The target is V-type ATP synthase subunit F from Thermoprotei.

Target sequence: MLQIVIIGEKETVTTFATLGVRGVIVNSADEMYKELLENAKKEDIGLILLSEAFSRKIRDKINNFRLKNPIPIILEVPSRLTKEKVYFDYKDIIKKSMGVKI

Starting nanobody, numbered sequentially along the chain: QVQLQESGGGLVQAGGSLRLSCAGSGRTSDAALTAWFRQAPGKEREFVSSIFWKFGIEVYRDSVKGRFTIARDNAANAVYLQMNSLKPEDTAVYYCAAATSKNKYAYWGQGTQVTVSS

Modelled complex:
């Protein structure tokens, strides 16, 4: 089963938790990148969501990661989304990703 | 044995469009992910876009988001990169690659030249 993780500020992580997504709360872009690398080592994680509040500051690092690492898939998500917006925009991606093995 | 072949490159004026194709030879798509990379002379290869076959999850480098679209065609066993609003800085050899595991891109095409004139 493919696992999914959201890395971001408390508000974004808490909002995605309403869809059952595990979260890592970080307070800086440097912390986000550290957590990206640590979670990418885990065999069962296939999708990592990053809040744009921090990821916008480290896009060069994220793109270098993508060059070398096909999986996990790294998606940036907007910060400060409402619970309704997260539900309508991300529910299907999250369900598909969590329900299918690679 | 998986083989990938790019096509659709060429010379185009700034603001123009090109559609690159990445076709798999002799194989159904068992690859988890297909990606496009590019490399300009004297520069390091860089990630452009990827698509996760099973879910259709699309990823884009920030500098091409909104201008490039990656899509798959299961009937043709192909992945396309539609490149719109091309800029001179998009000039590069474009490569497609496929991964069946998390550790590396195991299969690569030979590349197709894209040249965007001002």
């Amino acid at each position: 089963m493919l696992q999914i993780v959201i890395i971001g500020e408390k508000e974004t992580v808490t909002t995605f938790a309403t869809l059952g997504v595990r979260g890592v709360i970080v307070n800086s872009a440097d912390e986000m990148y550290k957590e990206l690398l640590e979670n990418a080592k885990k065999e069962d994680i296939g999708l990592i969501l990053l809040s744009e509040a921090f990821s916008r500051k480290i896009r060069d690092k994220i793109n270098n990661f993508r060059l070398k690492n096909p999986i996990p898939i790294i998606l940036e998500v907007p910060s400060r989304l409402t619970k309704e917006k997260v539900y309508f925009d991300y529910k299907d991606i999250i369900k598909k990703s969590m329900g299918v093995k690679i | 044995q998986v083989q990938l072949q790019e096509s659709g490159g060429g010379l185009v004026q700034a603001g123009g469009s090109l559609r690159l194709s990445c076709a798999g030879s002799g194989r159904t798509s068992d690859a988890a992910l297909t990606a496009w990379f590019r490399q300009a002379p004297g520069k390091e290869r860089e990630f452009v876009s990827s698509i996760f076959w099973k879910f259709g999850i699309e990823v884009y480098r920030d500098s091409v988001k909104g201008r490039f679209t990656i899509a798959r065609d299961n009937a043709a066993n192909a992945v396309y990169l539609q490149m719109n609003s091309l800029k001179p800085e998009d000039t590069a050899v474009y490569y497609c690659a496929a991964a069946t595991s998390k550790n590396k891109y195991a299969y690569w095409g030979q590349g197709t030249q894209v040249t965007v004139s001002s």

All structures and binding effects described here are computed, not measured in the laboratory.

## Candidate 1

The substitutions p.Lys104Leu and p.Tyr105Leu alter neighbouring residues in the binder's CDR3 loop. In the starting design, Tyr105 rests against target Pro70, which Lys104 only grazes. The pair is predicted to impair binding severely, and the starting design remains the running best. The candidate cannot be placed reliably on the target. Loss of the aromatic ring against proline is a plausible cause, although the two substitutions cannot be separated.

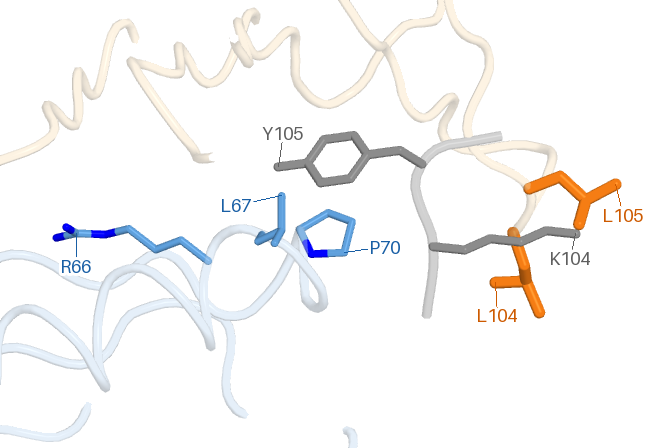
Substitutions p.Lys104Leu and p.Tyr105Leu are overlaid on the earlier pose, with old side chains gray, new ones orange, and target Arg66, Leu67 and Pro70 blue. Only one of the repeated predictions is pictured each time, with dashes for its possible hydrogen bonds; some don't hold up in repeat predictions, and the text doesn't count them.

## Candidate 2

This candidate combines p.Ile57Leu in CDR2 with p.Asn103Asp and p.Tyr105Pro in CDR3. Ile57 contacts target Leu75, Asn103 brushes target Lys68 and Pro70, and Tyr105 lies against that proline. Predicted binding is greatly reduced. The binder shifts, with Leu57 meeting target Ile93, Pro105 making no stable contact, and Asp103 approaching target Glu43. Repulsion between the two acids and removal of the tyrosine ring may both contribute.

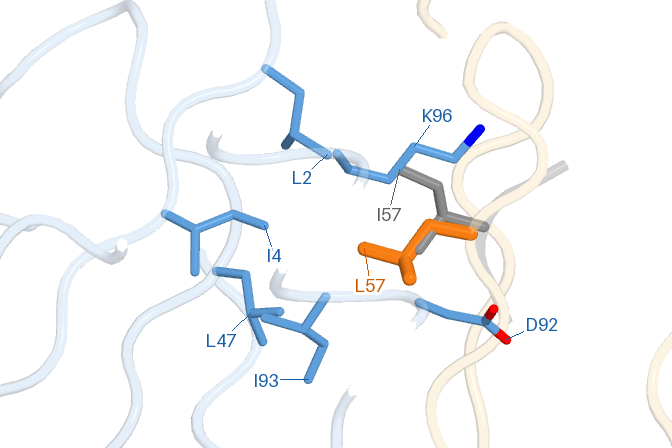
Substitution p.Ile57Leu is shown near target Leu47, Ile93 and Lys96, with the old binder overlaid on the new pose.

## Candidate 3

In CDR2, p.Val59Glu replaces a small hydrophobic residue that leans on target Arg66. The substitution is predicted to weaken binding and is not kept. Glu59 nevertheless forms a salt bridge with that arginine and reaches target Ile73. The cost of stripping water from a carboxylate beside a hydrophobic residue may exceed what the ion pair returns.

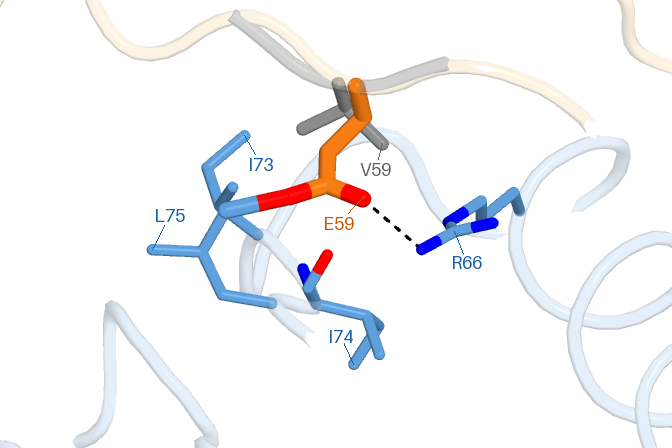
Substitution p.Val59Glu is shown with target Arg66, Ile73, Ile74 and Leu75.

## Candidate 4

Here p.Ile57Leu appears alone, changing the CDR2 residue that touches target Leu75. It is predicted to improve binding, and this candidate becomes the running best. Leu57 settles among target Leu47, Ile73 and Ile93. The binder's framework gains backbone hydrogen bonds to target Asn63 and a salt bridge to target Arg59, although binder Val59 and Arg61 lose contacts. Moving the side-chain branch farther from the backbone probably gives a better fit to this hydrophobic patch.

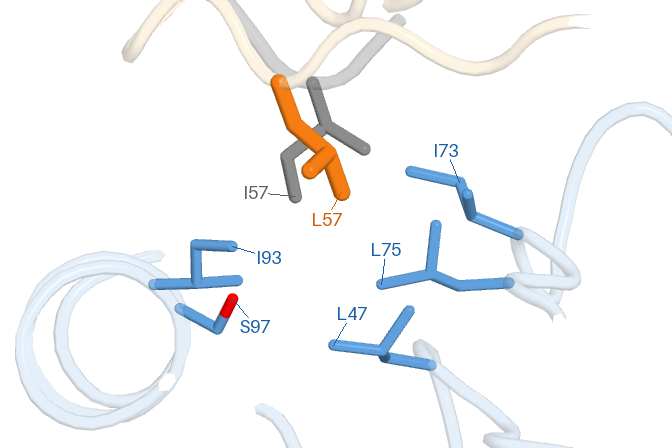
Substitution p.Ile57Leu is shown among target Leu47, Ile73, Leu75 and Ile93.

## Candidate 5

The CDR2 substitution p.Leu57Gly accompanies p.Ser101Thr and p.Asn103Tyr in CDR3. Leu57 occupies the target's hydrophobic patch, whereas Ser101 and Asn103 only skim the target loop around Pro70. The combination is predicted to be very harmful and is discarded. No dependable model of the complex emerges. Glycine removes the leucine side chain and loosens the backbone, a likely penalty, but the CDR3 changes may add to it.

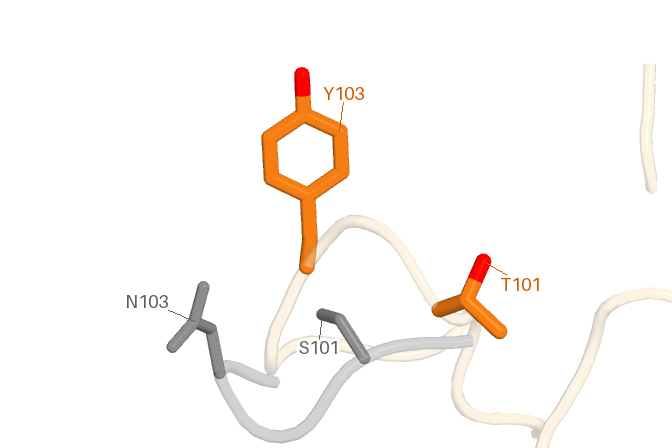
Substitutions p.Ser101Thr and p.Asn103Tyr are overlaid on the earlier pose, with no target residue close enough to draw.

## Candidate 6

This candidate carries p.Leu57Thr and the CDR3 substitution p.Lys102Arg. Leu57 contacts target Leu47, Ile73 and Ile93, and Lys102 lies along target Ile71. Predicted binding is reduced, so the running best stands. Arg102 donates hydrogen bonds to the target backbone at Lys42, Glu43 and Ile45, but Thr57 hardly reaches the target, and binder Phe55 loses target Lys96 and Ser97. Poorer packing around the short, polar threonine probably outweighs any benefit from arginine.

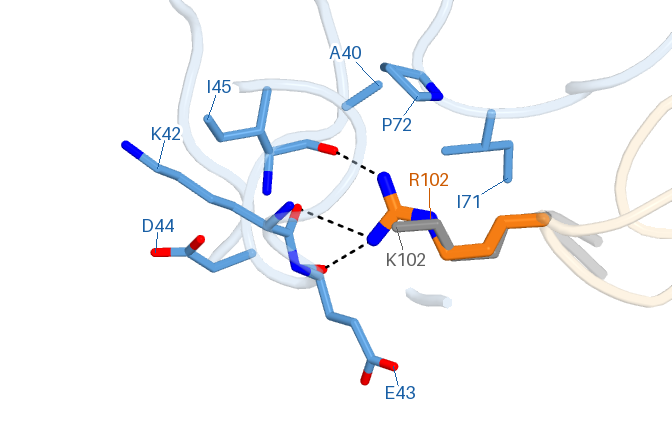
Substitution p.Lys102Arg is shown with target Lys42, Glu43, Ile45 and Ile71.

## Candidate 7

Substitution p.Leu57Tyr enlarges the residue on the target's hydrophobic patch, while p.Ala99Gly removes a CDR3 methyl group that touches target Pro70. Together they are predicted to weaken binding sharply, and neither is retained. The bound arrangement is uncertain, so contacts offer no explanation. Tyrosine may be too large for the patch, and glycine may make CDR3 too flexible.

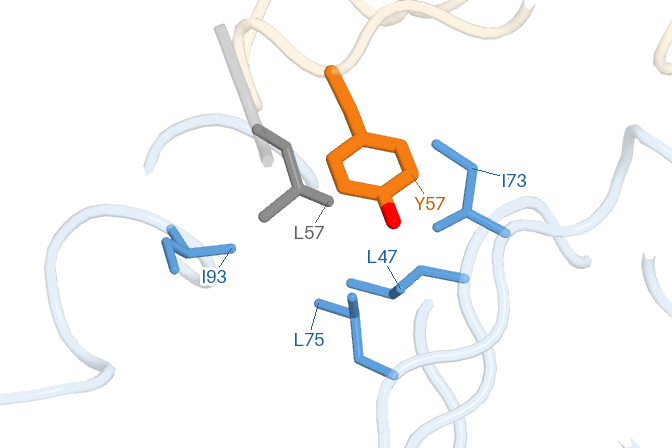
Substitution p.Leu57Tyr is shown with target Leu47, Ile73, Leu75 and Ile93.

## Candidate 8

In CDR3, p.Lys104Ser shortens and neutralizes a side chain in glancing contact with target Lys68 and Pro70. Predicted binding is essentially unchanged, and the running best keeps lysine. Ser104 is just as peripheral, suggesting that neither length nor charge matters much here. This points toward binder Tyr105 as the more important loss in candidate 1.

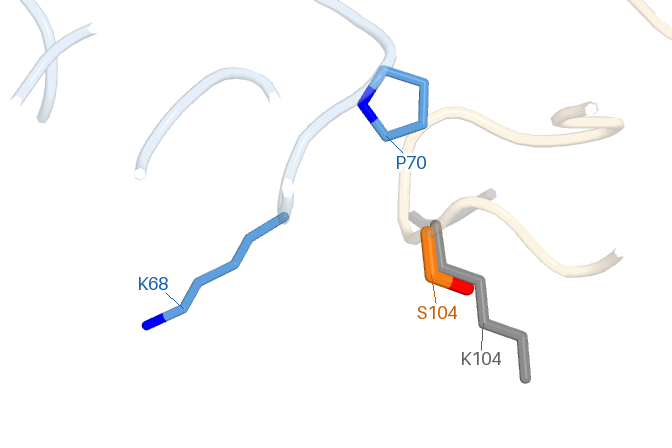
Substitution p.Lys104Ser is shown beside target Lys68 and Pro70.

## Candidate 9

Substitution p.Lys102Trp puts a large aromatic residue in place of the CDR3 lysine lying along target Ile71. It is predicted to impair binding greatly and is dropped. Trp102 still touches target Ile71 and also reaches target Ile102, so the contacts alone do not explain the result. The nearby target backbone carbonyls may favor a flexible, positively charged donor over a rigid ring.

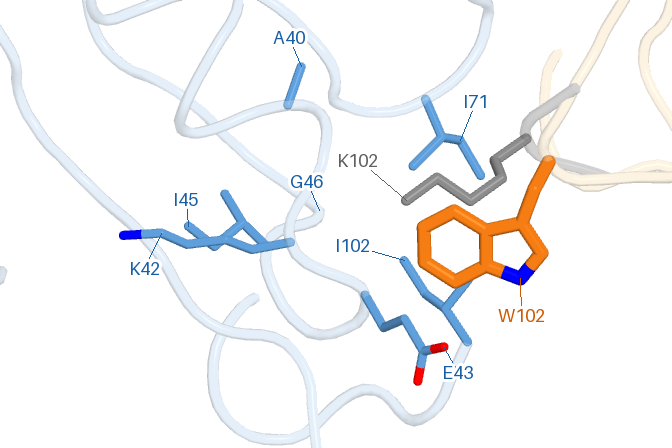
Substitution p.Lys102Trp is shown with target Ala40, Lys42, Glu43, Ile71 and Ile102.

## Candidate 10

In CDR2, p.Phe55Tyr adds a hydroxyl to a ring that rests on target Lys96, Ser97 and Val100. The change is predicted to be harmful and is not carried forward. Tyr55 retains only target Lys96, and binder Leu33 and Phe52 also lose hydrophobic contacts. The hydroxyl's need for space and water may displace the ring and disturb neighbouring packing.

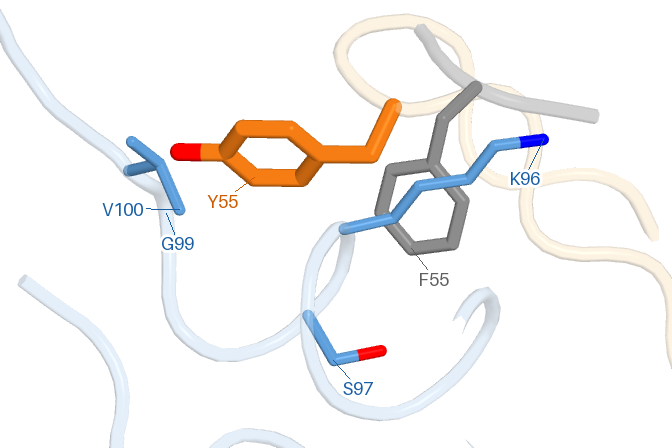
Substitution p.Phe55Tyr is shown with target Lys96, Ser97, Gly99 and Val100.

## Candidate 11

This candidate joins p.Leu33Phe in CDR1 to p.Lys102Glu and p.Lys104Tyr in CDR3. Leu33 contacts target Pro70 and Ile73, Lys102 contacts target Ile71, and Lys104 sits at the interface edge. Predicted binding is greatly reduced, and the set is discarded. No credible bound structure is obtained. Phenylalanine could crowd the interface, and glutamate could be repelled by target Glu43 and nearby carbonyls, but neither effect is isolated.

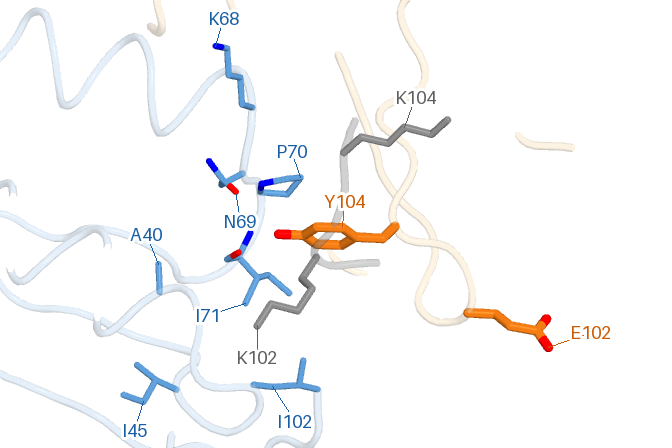
Substitutions p.Lys104Tyr and p.Lys102Glu are overlaid on the earlier pose near target Ala40, Ile45, Lys68, Pro70 and Ile71.

## Candidate 12

Substitutions p.Leu57Val and p.Tyr105Ile introduce beta-branched residues where leucine meets the target's hydrophobic patch and tyrosine meets target Pro70. They are predicted to weaken binding substantially, leaving the running best in place. The binder moves, Val57 keeps only target Ile93, and Ile105 finds no lasting contact. Hydrophobicity alone seems insufficient, since valine lacks leucine's reach and isoleucine lacks tyrosine's flat face.

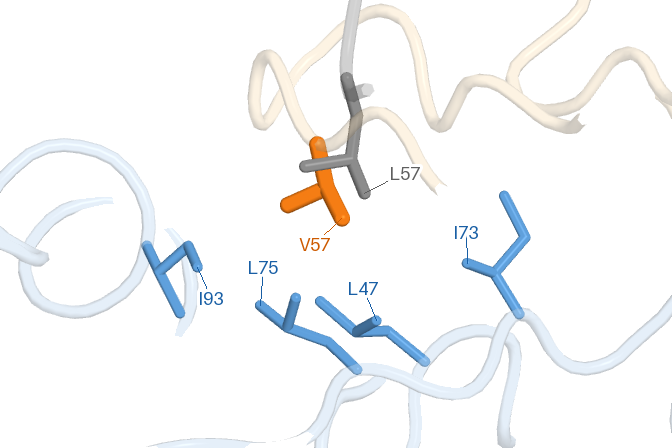
Substitution p.Leu57Val is shown with target Leu47, Ile73, Leu75 and Ile93.

## Candidate 13

Here p.Phe55Leu in CDR2 accompanies p.Lys102Arg and p.Asn103Lys in CDR3. Phe55 rests on target Lys96, Ser97 and Val100, Lys102 touches target Ile71, and Asn103 brushes target Lys68 and Pro70. The combination is predicted to strengthen binding and becomes the running best. Leu55 preserves the ring's contacts, and Lys103 stays peripheral. Arg102 lies against target Glu43 and Ile71 and hydrogen-bonds to the backbone of target Ala40 and Ile45. Its guanidinium group plausibly suits these carbonyls, although the gain cannot be assigned to one substitution.

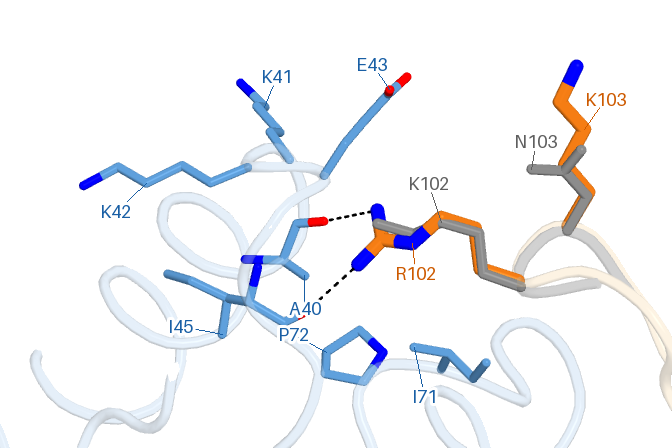
Substitutions p.Lys102Arg and p.Asn103Lys are shown with target Ala40, Glu43, Ile45 and Ile71.

## Candidate 14

This candidate pairs p.Phe52Leu in CDR2 with p.Ser101Ile in CDR3. Phe52 spans target Ile73 and Val100, while Ser101 grazes target Pro70. The pair is predicted to be very harmful and is not kept. Leu52 holds only target Ile73, binder Lys54 also loses target Val100, and Ile101 makes no persistent contact. Leucine may be too small to bridge this surface, though isoleucine could also distort CDR3.

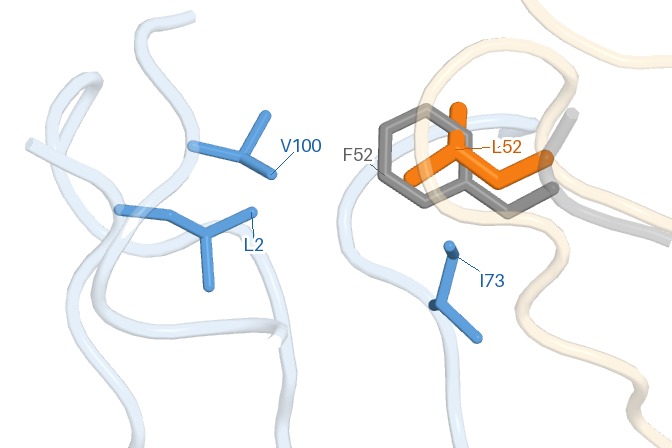
Substitution p.Phe52Leu is shown with target Leu2, Ile73 and Val100.

## Candidate 15

The CDR1 substitution p.Leu33Val is combined with p.Ser101Asp in CDR3. Leu33 sits against target Pro70 and Ile73, and Ser101 only skims that proline. Predicted binding is improved, and both substitutions enter the running best. Val33 keeps leucine's contacts and adds target Ile71, while Asp101 remains marginal. Binder Phe52, Leu55 and Arg61 gain contacts with target Leu2, Ile93 and Asn63, respectively. The smaller valine may let the surfaces settle closer together.

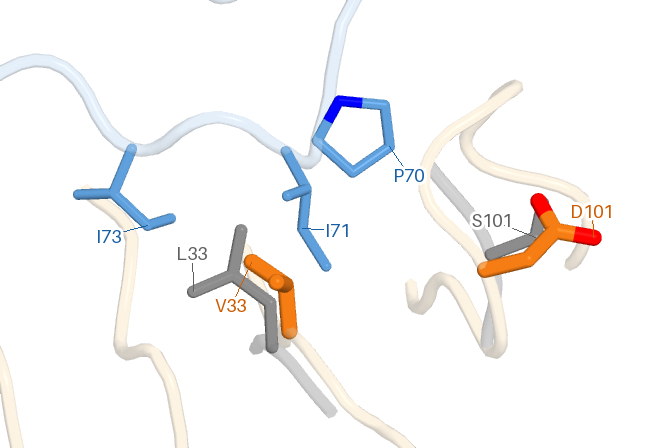
Substitutions p.Leu33Val and p.Ser101Asp are shown with target Pro70, Ile71 and Ile73.

## Candidate 16

Substitutions p.Lys54Ala in CDR2 and p.Asp101Thr in CDR3 each remove a charge. Lys54 touches target Val100 and hydrogen-bonds to the backbone of target Lys101, while binder Asp101 grazes target Pro70. The pair is predicted to be harmless but offers no clear gain and is not adopted. Ala54 keeps the valine contact without the hydrogen bond, and Thr101 stays peripheral. That bond probably contributes little, unless the changes offset each other.

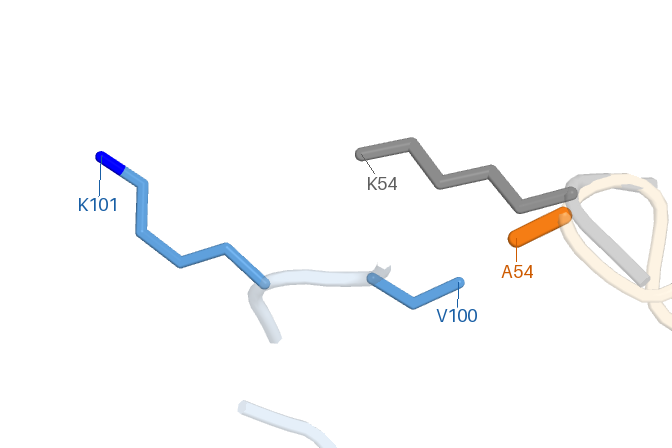
Substitution p.Lys54Ala is shown beside target Val100 and Lys101.

## Candidate 17

In CDR2, p.Phe52Trp enlarges the ring that contacts target Leu2 and Ile73. It is predicted to impair binding, so phenylalanine stays. Trp52 adds target Ile71, but binder Lys54 loses its hydrogen bond, Leu55 loses target Ile93, and Leu57 loses target Leu47. The larger ring appears to gain its own contact by holding the rest of CDR2 away.

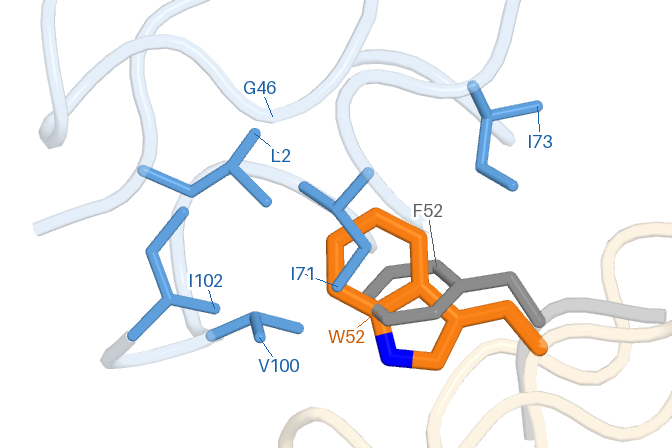
Substitution p.Phe52Trp is shown with target Leu2, Ile71, Ile73 and Val100.

## Candidate 18

Substitution p.Asp101Ser restores the original CDR3 residue where aspartate lightly touches target Pro70. Predicted binding is about the same, and the running best keeps aspartate. Ser101 makes a similarly faint contact. Because this reversal leaves binder Val33 in place, it indicates that p.Leu33Val accounts for the predicted gain in candidate 15.

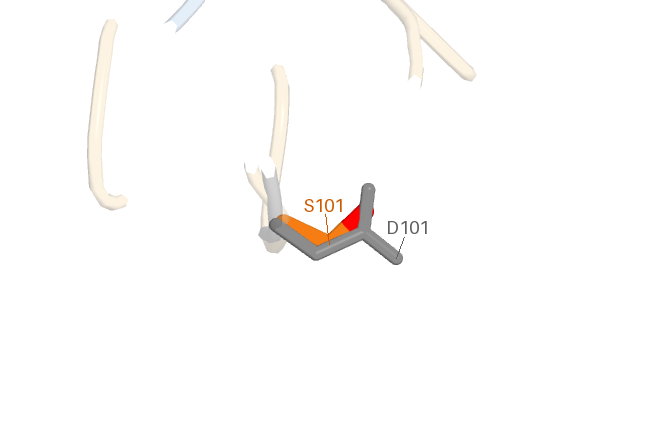
Substitution p.Asp101Ser is shown with no target residue close enough to draw.

## Final design

The overall best is candidate 15, which carries p.Leu33Val, p.Phe55Leu, p.Ile57Leu, p.Ser101Asp, p.Lys102Arg and p.Asn103Lys. Its predicted binding is greatly improved over the starting design, and its interface is modelled with confidence.

Final sequence: QVQLQESGGGLVQAGGSLRLSCAGSGRTSDAAVTAWFRQAPGKEREFVSSIFWKLGLEVYRDSVKGRFTIARDNAANAVYLQMNSLKPEDTAVYYCAAATDRKKYAYWGQGTQVTVSS

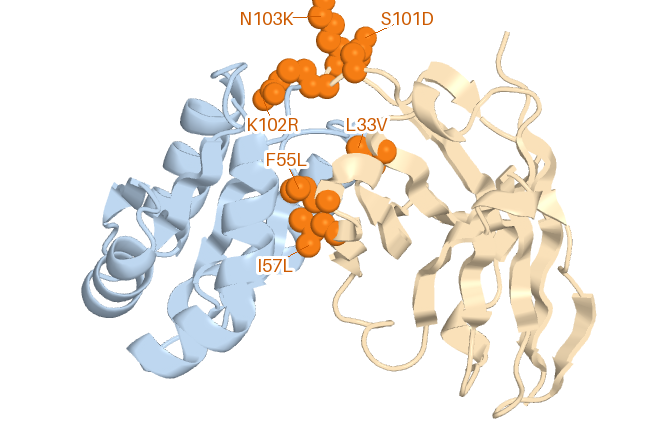
The final complex is shown with the target pale blue, the binder pale orange, and side chains that differ from the start as orange spheres.

## What the predictions favor

The predictions favor closely sized hydrophobic residues around target Ile73. In the binder, these are valine at 33, phenylalanine at 52 and leucine at 57, which also reaches target Leu47 and Ile93. Binder position 55 accommodates leucine or phenylalanine against target Lys96, Ser97 and Val100, but tyrosine is disfavored.

In CDR3, the favored design uses Arg102 to engage the target backbone between Ala40 and Ile45, and keeps Ala99 and Tyr105 against target Pro70. Every replacement of that tyrosine accompanies a large predicted loss, though always alongside other substitutions. The binder's framework residues Phe37, Arg45, Phe47, Arg61 and Asp62 contact the target helix from Arg59 to Leu67, but their preferences are untested. Binder positions 54, 101 and 104 appear to tolerate small side chains.

On the binder, the predictions argue against tryptophan at 52 or 102 and glutamate at 59, even though each adds contacts. Combined substitutions also suggest avoiding smaller or aromatic residues at 57, a smaller residue at 52, more bulk at 33, and negative charge at 102 or 103 near target Glu43.